Side-chain changes in a minibinder against an Rrf2 family regulator

The target was an Rrf2 family transcriptional regulator from Planctomycetota, possibly a single domain of it.

Target sequence: MISPHASARCLLPIARTNCSYADRPGQCDEKKEVIVKINQDFTMSVETVLFLKKRKNSDYLQASEIAKALNFSVGYLQKVIQMLSRQGIVECKRGRIGGVRVRAKVITLLDLWRATCGGLDYTDPVLDIMKRPLKAFADSMSKVVLYNRK

Starting minibinder: SSEEIKEMLEELIEFLDEVIEEKKKGKIKKKEVRKKFDKIVKKMKKLAKKRNPKEADLLETRLQIGKIIIRVLLRN

Predicted starting complex, target first:
Amino acid sequence: MISPHASARCLLPIARTNCSYADRPGQCDEKKEVIVKINQDFTMSVETVLFLKKRKNSDYLQASEIAKALNFSVGYLQKVIQMLSRQGIVECKRGRIGGVRVRAKVITLLDLWRATCGGLDYTDPVLDIMKRPLKAFADSMSKVVLYNRK
Amino acid sequence: SSEEIKEMLEELIEFLDEVIEEKKKGKIKKKEVRKKFDKIVKKMKKLAKKRNPKEADLLETRLQIGKIIIRVLLRN
Repeated sequence: MISPHASARCLLPIARTNCSYADRPGQCDEKKEVIVKINQDFTMSVETVLFLKKRKNSDYLQASEIAKALNFSVGYLQKVIQMLSRQGIVECKRGRIGGVRVRAKVITLLDLWRATCGGLDYTDPVLDIMKRPLKAFADSMSKVVLYNRK
Repeated sequence: SSEEIKEMLEELIEFLDEVIEEKKKGKIKKKEVRKKFDKIVKKMKKLAKKRNPKEADLLETRLQIGKIIIRVLLRN
């Protein structure tokens, strides 16, 4: 079973293997880097879906074309596209006429949040006492529809 | 206290739900929404400065999600 705790995965140090927040809080920006990365993954997923929505055809679009249009790194965008593909939001096809296209019939902000950042972490004591507001926050994200195929 | 954080998150959520309803009805007043959101941002940042790192991270993460929601809602 894959862990249901997305925040635990998102909180893992990425920048330096020898640096921990507890050991060197003033020398290490690991928390800042994790927060920035979460914003980039989620933001890029939103922009990608909105870009694909404007095309409104079923044709595949190369990641390089999307990255050029949105001024993103192709390599990083491909990573985000794989996150979306794993959740069934987009589908990928290899080759010259391949690329990425929307697969899901309906895409909400919550779908993109779950795909890029996982779910809410309910095991942290702070999150436990905030559980009701955080669930309502997820409800709000589920109401923001980015894509809806007739 | 933890109740202050809960109340602040509820205030943010109520605001976001209000803007979602305004968008659904075609009634969004972009300048007014930005002004109200800026006030909420200031309140959340003030509260975050008074909290331990875990609580501050929670507030900042939810603020960043709120910023994205508002950006999406005001785009059209």

All structures and binding effects described here were inferred by computation, not observed in experiments.

Round 1. E60L/V72I changed the binder's third helix, where Glu60 had no stable target contact and Val72 only grazed the target's Val46, Val144 and Leu146. The pair scored above the starting design and became the current lead. Leu60 found no lasting partner, but Ile72 settled against those hydrophobic residues and the target's Leu109. Its extra carbon may have filled the pocket better, although neither change was tested alone.

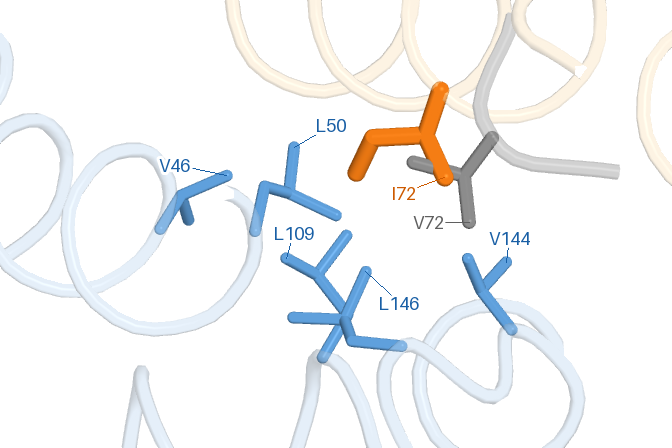
V72I beside the target's Val46, Leu109, Val144 and Leu146, with the old side chain gray, the new one orange and target residues blue. Dashes in these pictures mark polar contacts in a single prediction; the text goes by what most predictions agree on, which may be fewer bonds.

Round 2. I68G/R75K replaced Ile68, which lay against the target's Phe42, and Arg75, which formed a salt bridge from the binder's tail to the target's Glu47. The variant was predicted to bind far worse than the current lead. No reliable binding arrangement emerged. Glycine removes a hydrophobic side chain and destabilizes helices, while lysine offers fewer hydrogen bonds than arginine, so either could have contributed.

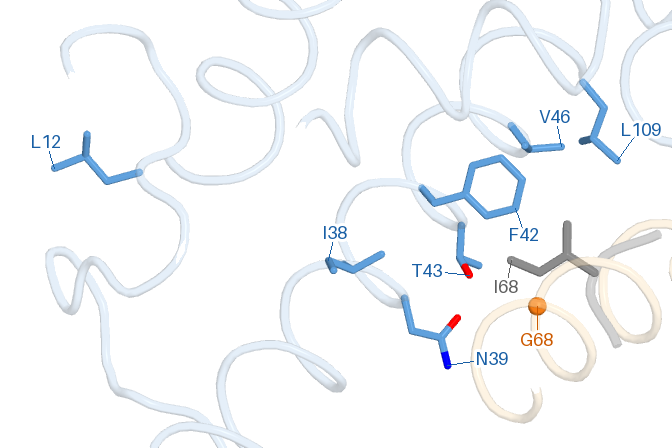
I68G with the target's Ile38, Phe42, Thr43 and Val46.

Round 3. L9F altered a first-helix leucine that lightly brushed the target's Met130, Pro133 and Leu134. This change was expected to hurt binding and was dropped. Phe9 rested on Pro133, but the binder's Arg71 lost its salt bridge to the target's Glu47, and the binder's Lys6 came near the like-charged target Arg132. In this setting, accommodating the ring may have cost more than it gained.

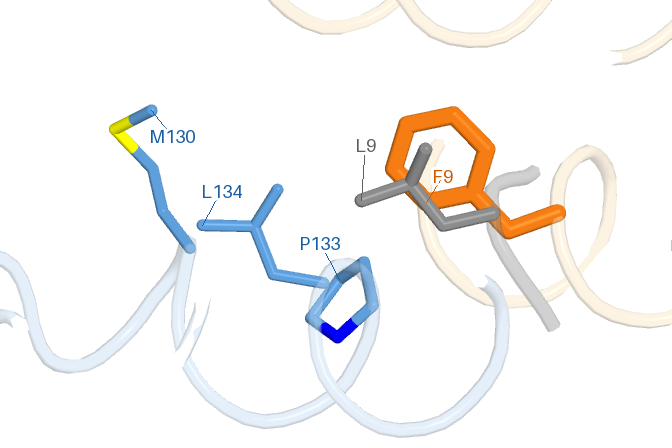
L9F next to the target's Met130, Pro133 and Leu134.

Round 4. D57E lengthened a third-helix aspartate that had no persistent contact with the target. Predicted to be advantageous, it was carried forward. Glu57 only skimmed the target's Leu11, which hardly explained the gain. Glutamate suits helices better than aspartate does, so the benefit may have arisen within the binder.

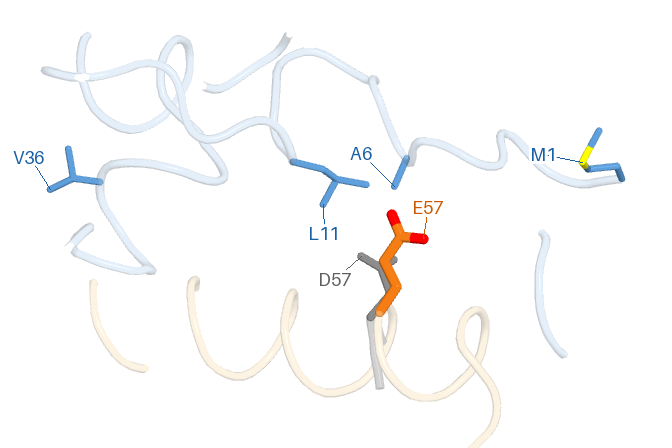
D57E near the target's Leu11 and Val36.

Round 5. D17S/Q64F touched both binding helices. Asp17 had a hydrogen bond to the target's Ser140 and a salt bridge to its Lys143, while Gln64 leaned on the target's Ile35 and Ile38. The combination scored below the current lead. Ser17 barely reached Ser140, and Phe64 lay against the target's Ile38 and Phe42. The lost polar bonds may have outweighed any benefit from the ring.

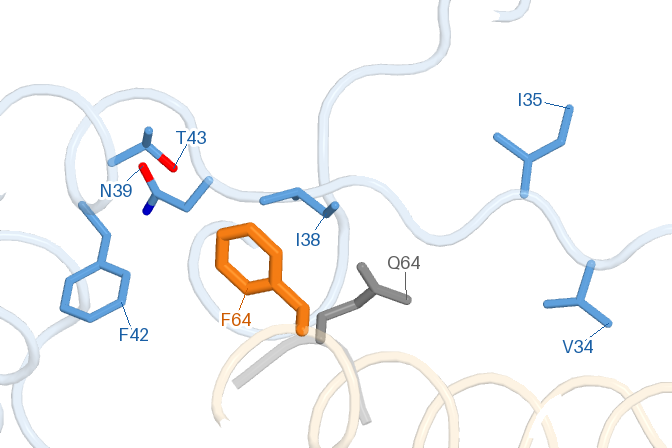
Q64F among the target's Ile35, Ile38 and Phe42.

Round 6. D17N exchanged the same aspartate, partner of the target's Ser140 and Lys143, for its neutral amide. It was predicted to be severely damaging, and the binder could no longer be placed with confidence. Asparagine has nearly the same shape but cannot form a salt bridge, so the charge probably mattered. That fitted round 5, though it did not explain why the serine variant suffered less.

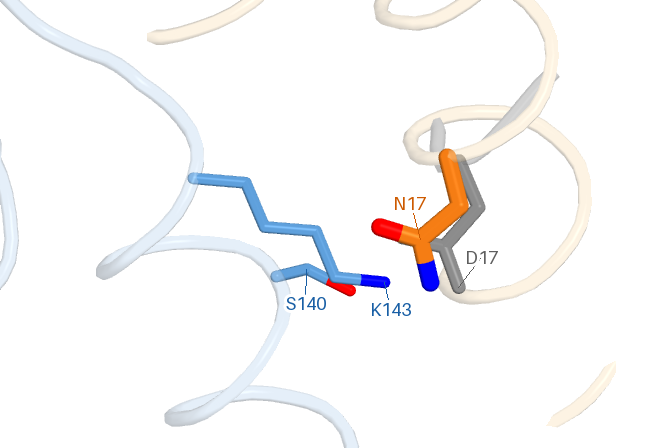
D17N laid onto the earlier design's pose, with the target's Ser140 and Lys143.

Round 7. I69M replaced a third-helix isoleucine in contact with the target's Leu109 and Val144. The variant was predicted to bind better and became the current lead. Met69 kept those partners and also reached the target's Ser140 and Met141. The binder shifted, bringing its Thr61 against the target's Trp113 and its Gln64 into a hydrogen bond with the target's Asn39. A long, flexible side chain probably followed this pocket better than a branched one.

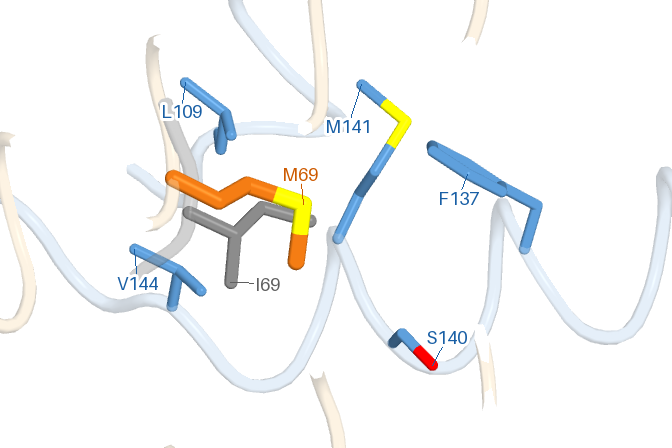
I69M amid the target's Leu109, Phe137, Ser140, Met141 and Val144.

Round 8. L9F/I13V changed neighbors on the first helix. Leu9 touched the target's Pro133, and Ile13 covered its Pro133, Ala136 and Phe137. The pair was predicted to be tolerated but no improvement, so it was not kept. Phe9 spread over the target's Met130, Pro133 and Leu134, while Val13 let go of Pro133. The smaller valine may have made room for the ring, although the lead had also changed since round 3.

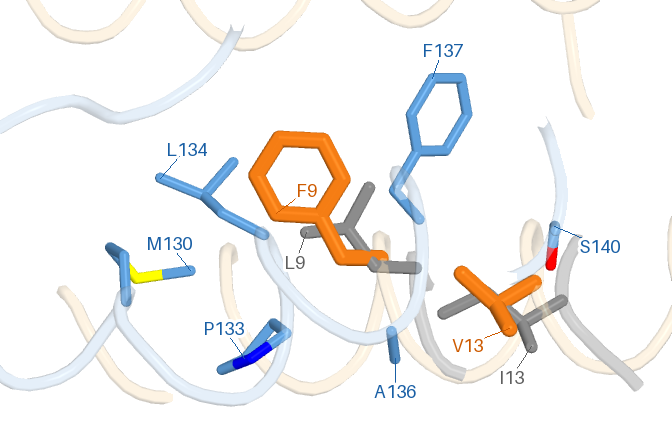
L9F/I13V along the target's Met130, Pro133, Leu134, Ala136 and Phe137.

Round 9. I72F put an aromatic ring where Ile72 nestled among the target's Val46, Val144 and Leu146. It scored below the current lead. Phe72 retained Val144 and Leu146 but traded Val46 for the target's Leu50, suggesting that the ring could not sit where the compact isoleucine did.

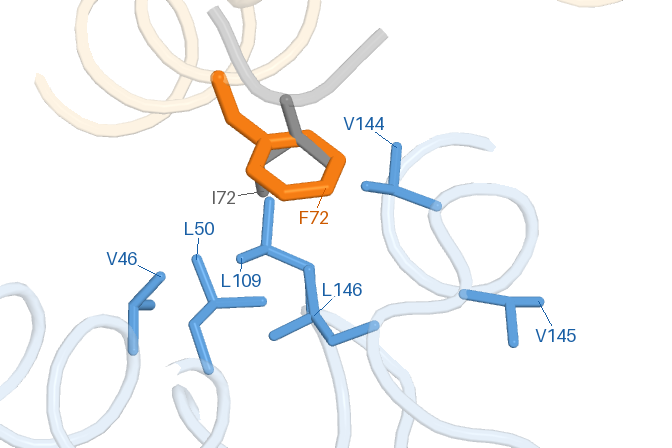
I72F with the target's Val46, Leu50, Val144 and Leu146.

Round 10. L9I/L16P replaced first-helix leucines that rested on the target's Pro133 and Phe137, respectively. Together the changes were expected to hurt greatly. Ile9 touched the target's Met130 and Pro133, but Pro16 had no stable partner. The binder moved, and its Ile5, Ile20 and Thr61 all lost contacts. Proline interrupts helical hydrogen bonding, making it the likelier cause, though it was not tested alone.

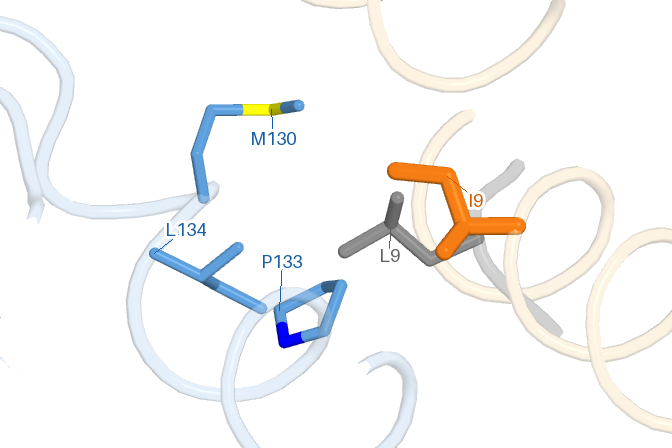
L9I beside the target's Met130, Pro133 and Leu134.

Round 11. R62V/G66W altered the middle of the third helix. Arg62 formed a salt bridge with the target's Asp121 and lay along its Leu134 and Phe137, while Gly66 just grazed Phe137. This variant scored far below the current lead. Both new residues contacted Phe137, but the binder shifted and its Leu12 and Leu16 came away from that ring. Tryptophan may have crowded a space that glycine had left open.

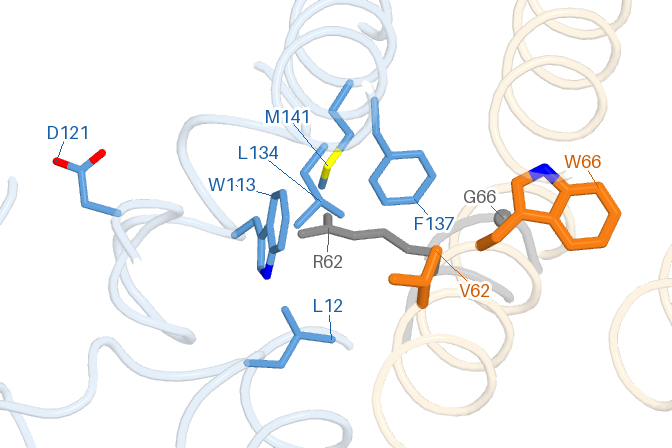
R62V/G66W with the target's Trp113, Asp121, Leu134 and Phe137.

Round 12. I20H/R71I replaced Ile20, which lay against the target's Lys143 and Val144, and Arg71, which paired with its Glu47. The design was predicted to bind worse. His20 held only Lys143, and in a shifted pose Ile71 met the target's Pro13, Ile14 and Thr17. The binder's Arg75 also lost its bridge to Glu47. The new contacts perhaps could not repay the loss of these charge pairs and of the contact with Val144.

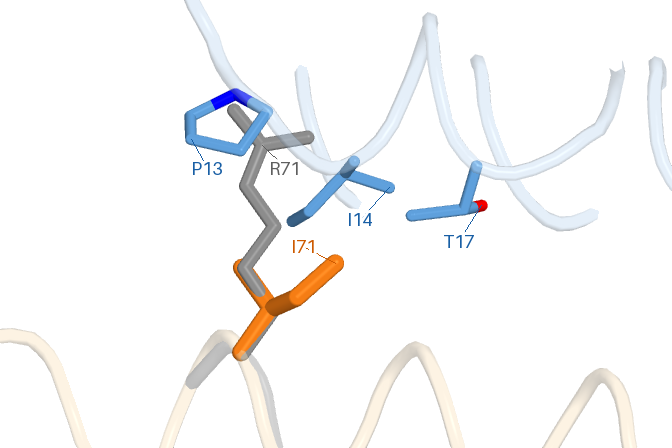
R71I near the target's Pro13, Ile14 and Thr17, with the old binder laid onto the new pose.

Round 13. R62V/Q64E again removed Arg62 from the target's Asp121, Leu134 and Phe137, and replaced Gln64, which was hydrogen-bonded to the target's Asn39. The pair was predicted to be advantageous and became the current lead. Val62 touched the target's Phe137 and Glu64 its Ile38. The binder's Lys54, Ala56 and Leu58 gained contacts with the target's Asp124, Val34 and Tyr122, respectively, so closer seating of this end of the helix may have helped. Neither change could be credited alone, but the result pointed toward Trp66 as the problem in round 11.

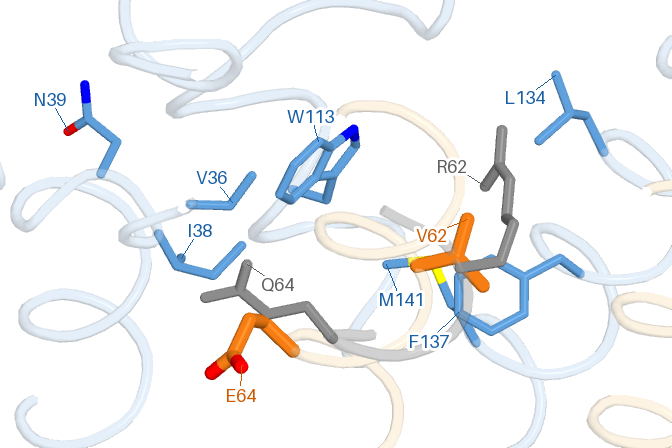
R62V/Q64E with the target's Ile38, Asn39, Leu134 and Phe137.

Round 14. E3K/M69F changed Glu3, in faint contact with the target's Ile129, and Met69, enclosed by its Leu109, Phe137, Ser140, Met141 and Val144. The variant scored below the current lead. Both new residues kept the same partners, but the binder's Ile72 lost the target's Val144, and its Lys54 lost Asp124. The rigid ring may have nudged the helix away, although the charge reversal could also have mattered.

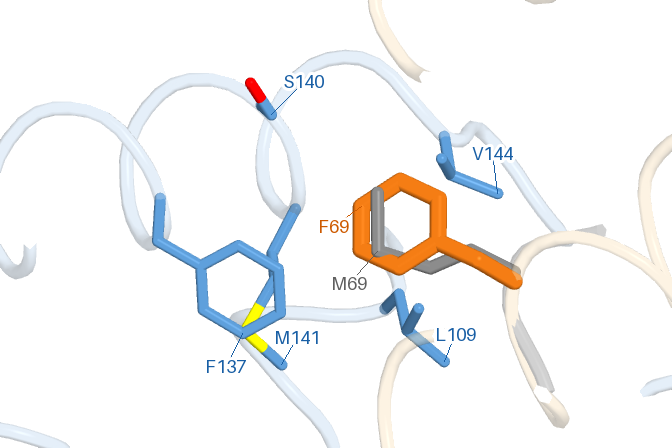
M69F amid the target's Leu109, Phe137, Ser140, Met141 and Val144.

Round 15. P53V/I72F replaced Pro53, which brushed the target's Val34, and Ile72, seated among its Val46, Val144 and Leu146. The pair was predicted to be damaging. Val53 remained marginal, and Phe72 again exchanged Val46 for the target's Leu50. The resemblance to round 9 suggested the same poor fit.

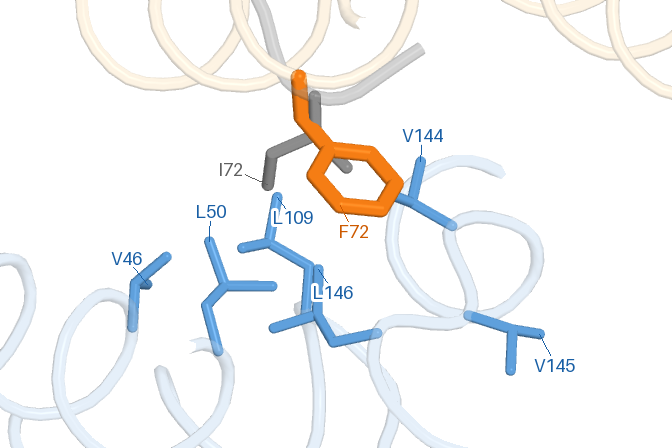
I72F against the target's Val46, Leu50, Val144 and Leu146.

Round 16. I5K/I20M changed opposite ends of the first helix, where Ile5 touched the target's Met130 and Ile20 its Lys143 and Val144. Predicted binding stayed about level, and the current lead was retained. Lys5 scarcely reached Met130, while Met20 kept Lys143 and swapped Val144 for the target's Ser140. New contacts from the binder's Glu55 to the target's Leu127 and Met130 may have offset the losses.

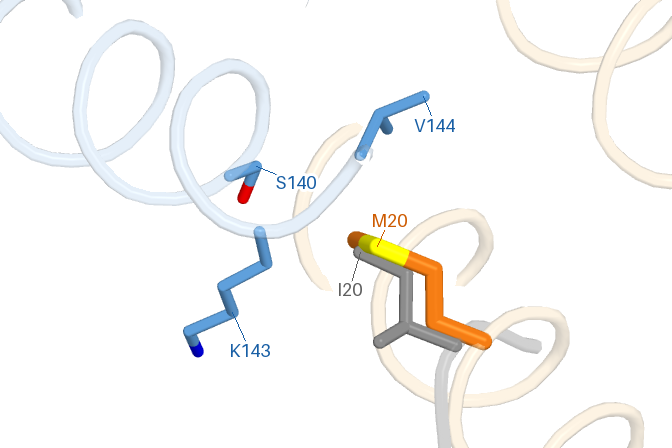
I20M beside the target's Ser140, Lys143 and Val144.

Round 17. L12F/L16A altered first-helix leucines facing the target's Phe137, which Leu12 grazed and Leu16 contacted fully. The variant scored about the same as the current lead and was not adopted. Phe12 took up contact with Phe137 as Ala16 gave it up, so one position plausibly compensated for the other.

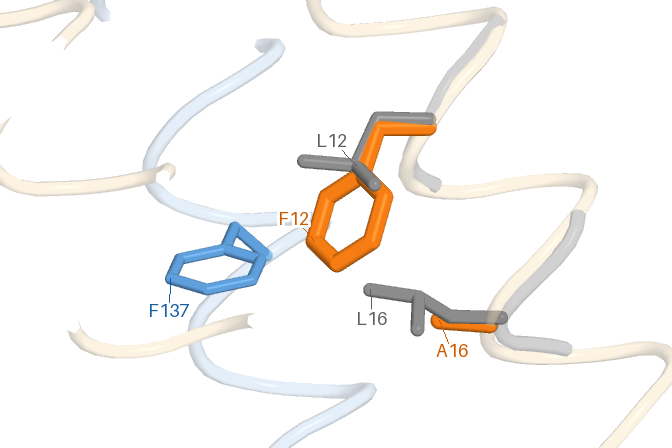
L12F/L16A around the target's Phe137.

The best design came from round 13 and carried D57E/E60L/R62V/Q64E/I69M/V72I. It was predicted to bind far better than the starting minibinder, with a confidently modelled interface.

Final sequence: SSEEIKEMLEELIEFLDEVIEEKKKGKIKKKEVRKKFDKIVKKMKKLAKKRNPKEAELLLTVLEIGKIMIRILLRN

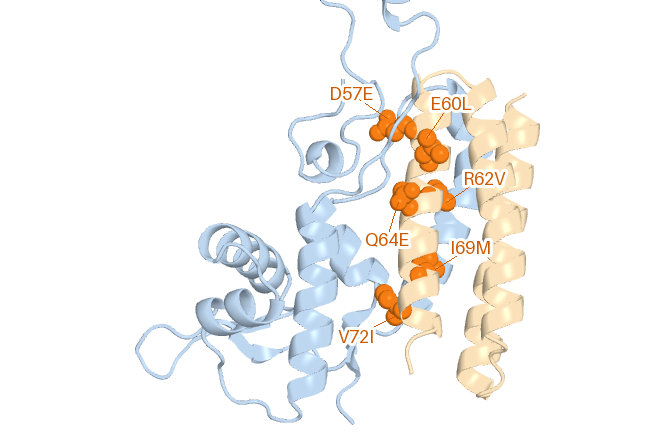
The final complex, with the target pale blue, the binder pale orange and side chains that differ from the start as orange spheres.

For this target, the predictions favored two helices presenting well-fitted hydrophobic side chains. The binder's Ile13, Leu16, Val62, Ile65 and Met69 surrounded the target's Phe137, while its Ile68 covered the target's Phe42. Flexible methionine was preferred at binder position 69, and compact isoleucine suited position 72, between the target's Val46, Val144 and Leu146. The first helix accepted some paired exchanges of bulk, at positions 9 and 13 or 12 and 16, without predicted gain.

Among polar residues, the predictions favored keeping Asp17 near the target's Ser140 and Lys143, though only its hydrogen bond to Ser140 persisted in the final model. They also supported arginines at binder positions 71 and 75 facing the target's Glu47, and glutamate over aspartate at 57, whereas the salt bridge from Arg62 was dispensable. They argued against neutralizing Asp17 or placing phenylalanine at 72. On evidence from paired changes only, they also discouraged phenylalanine at 69, tryptophan at 66, proline at 16 and glycine at 68.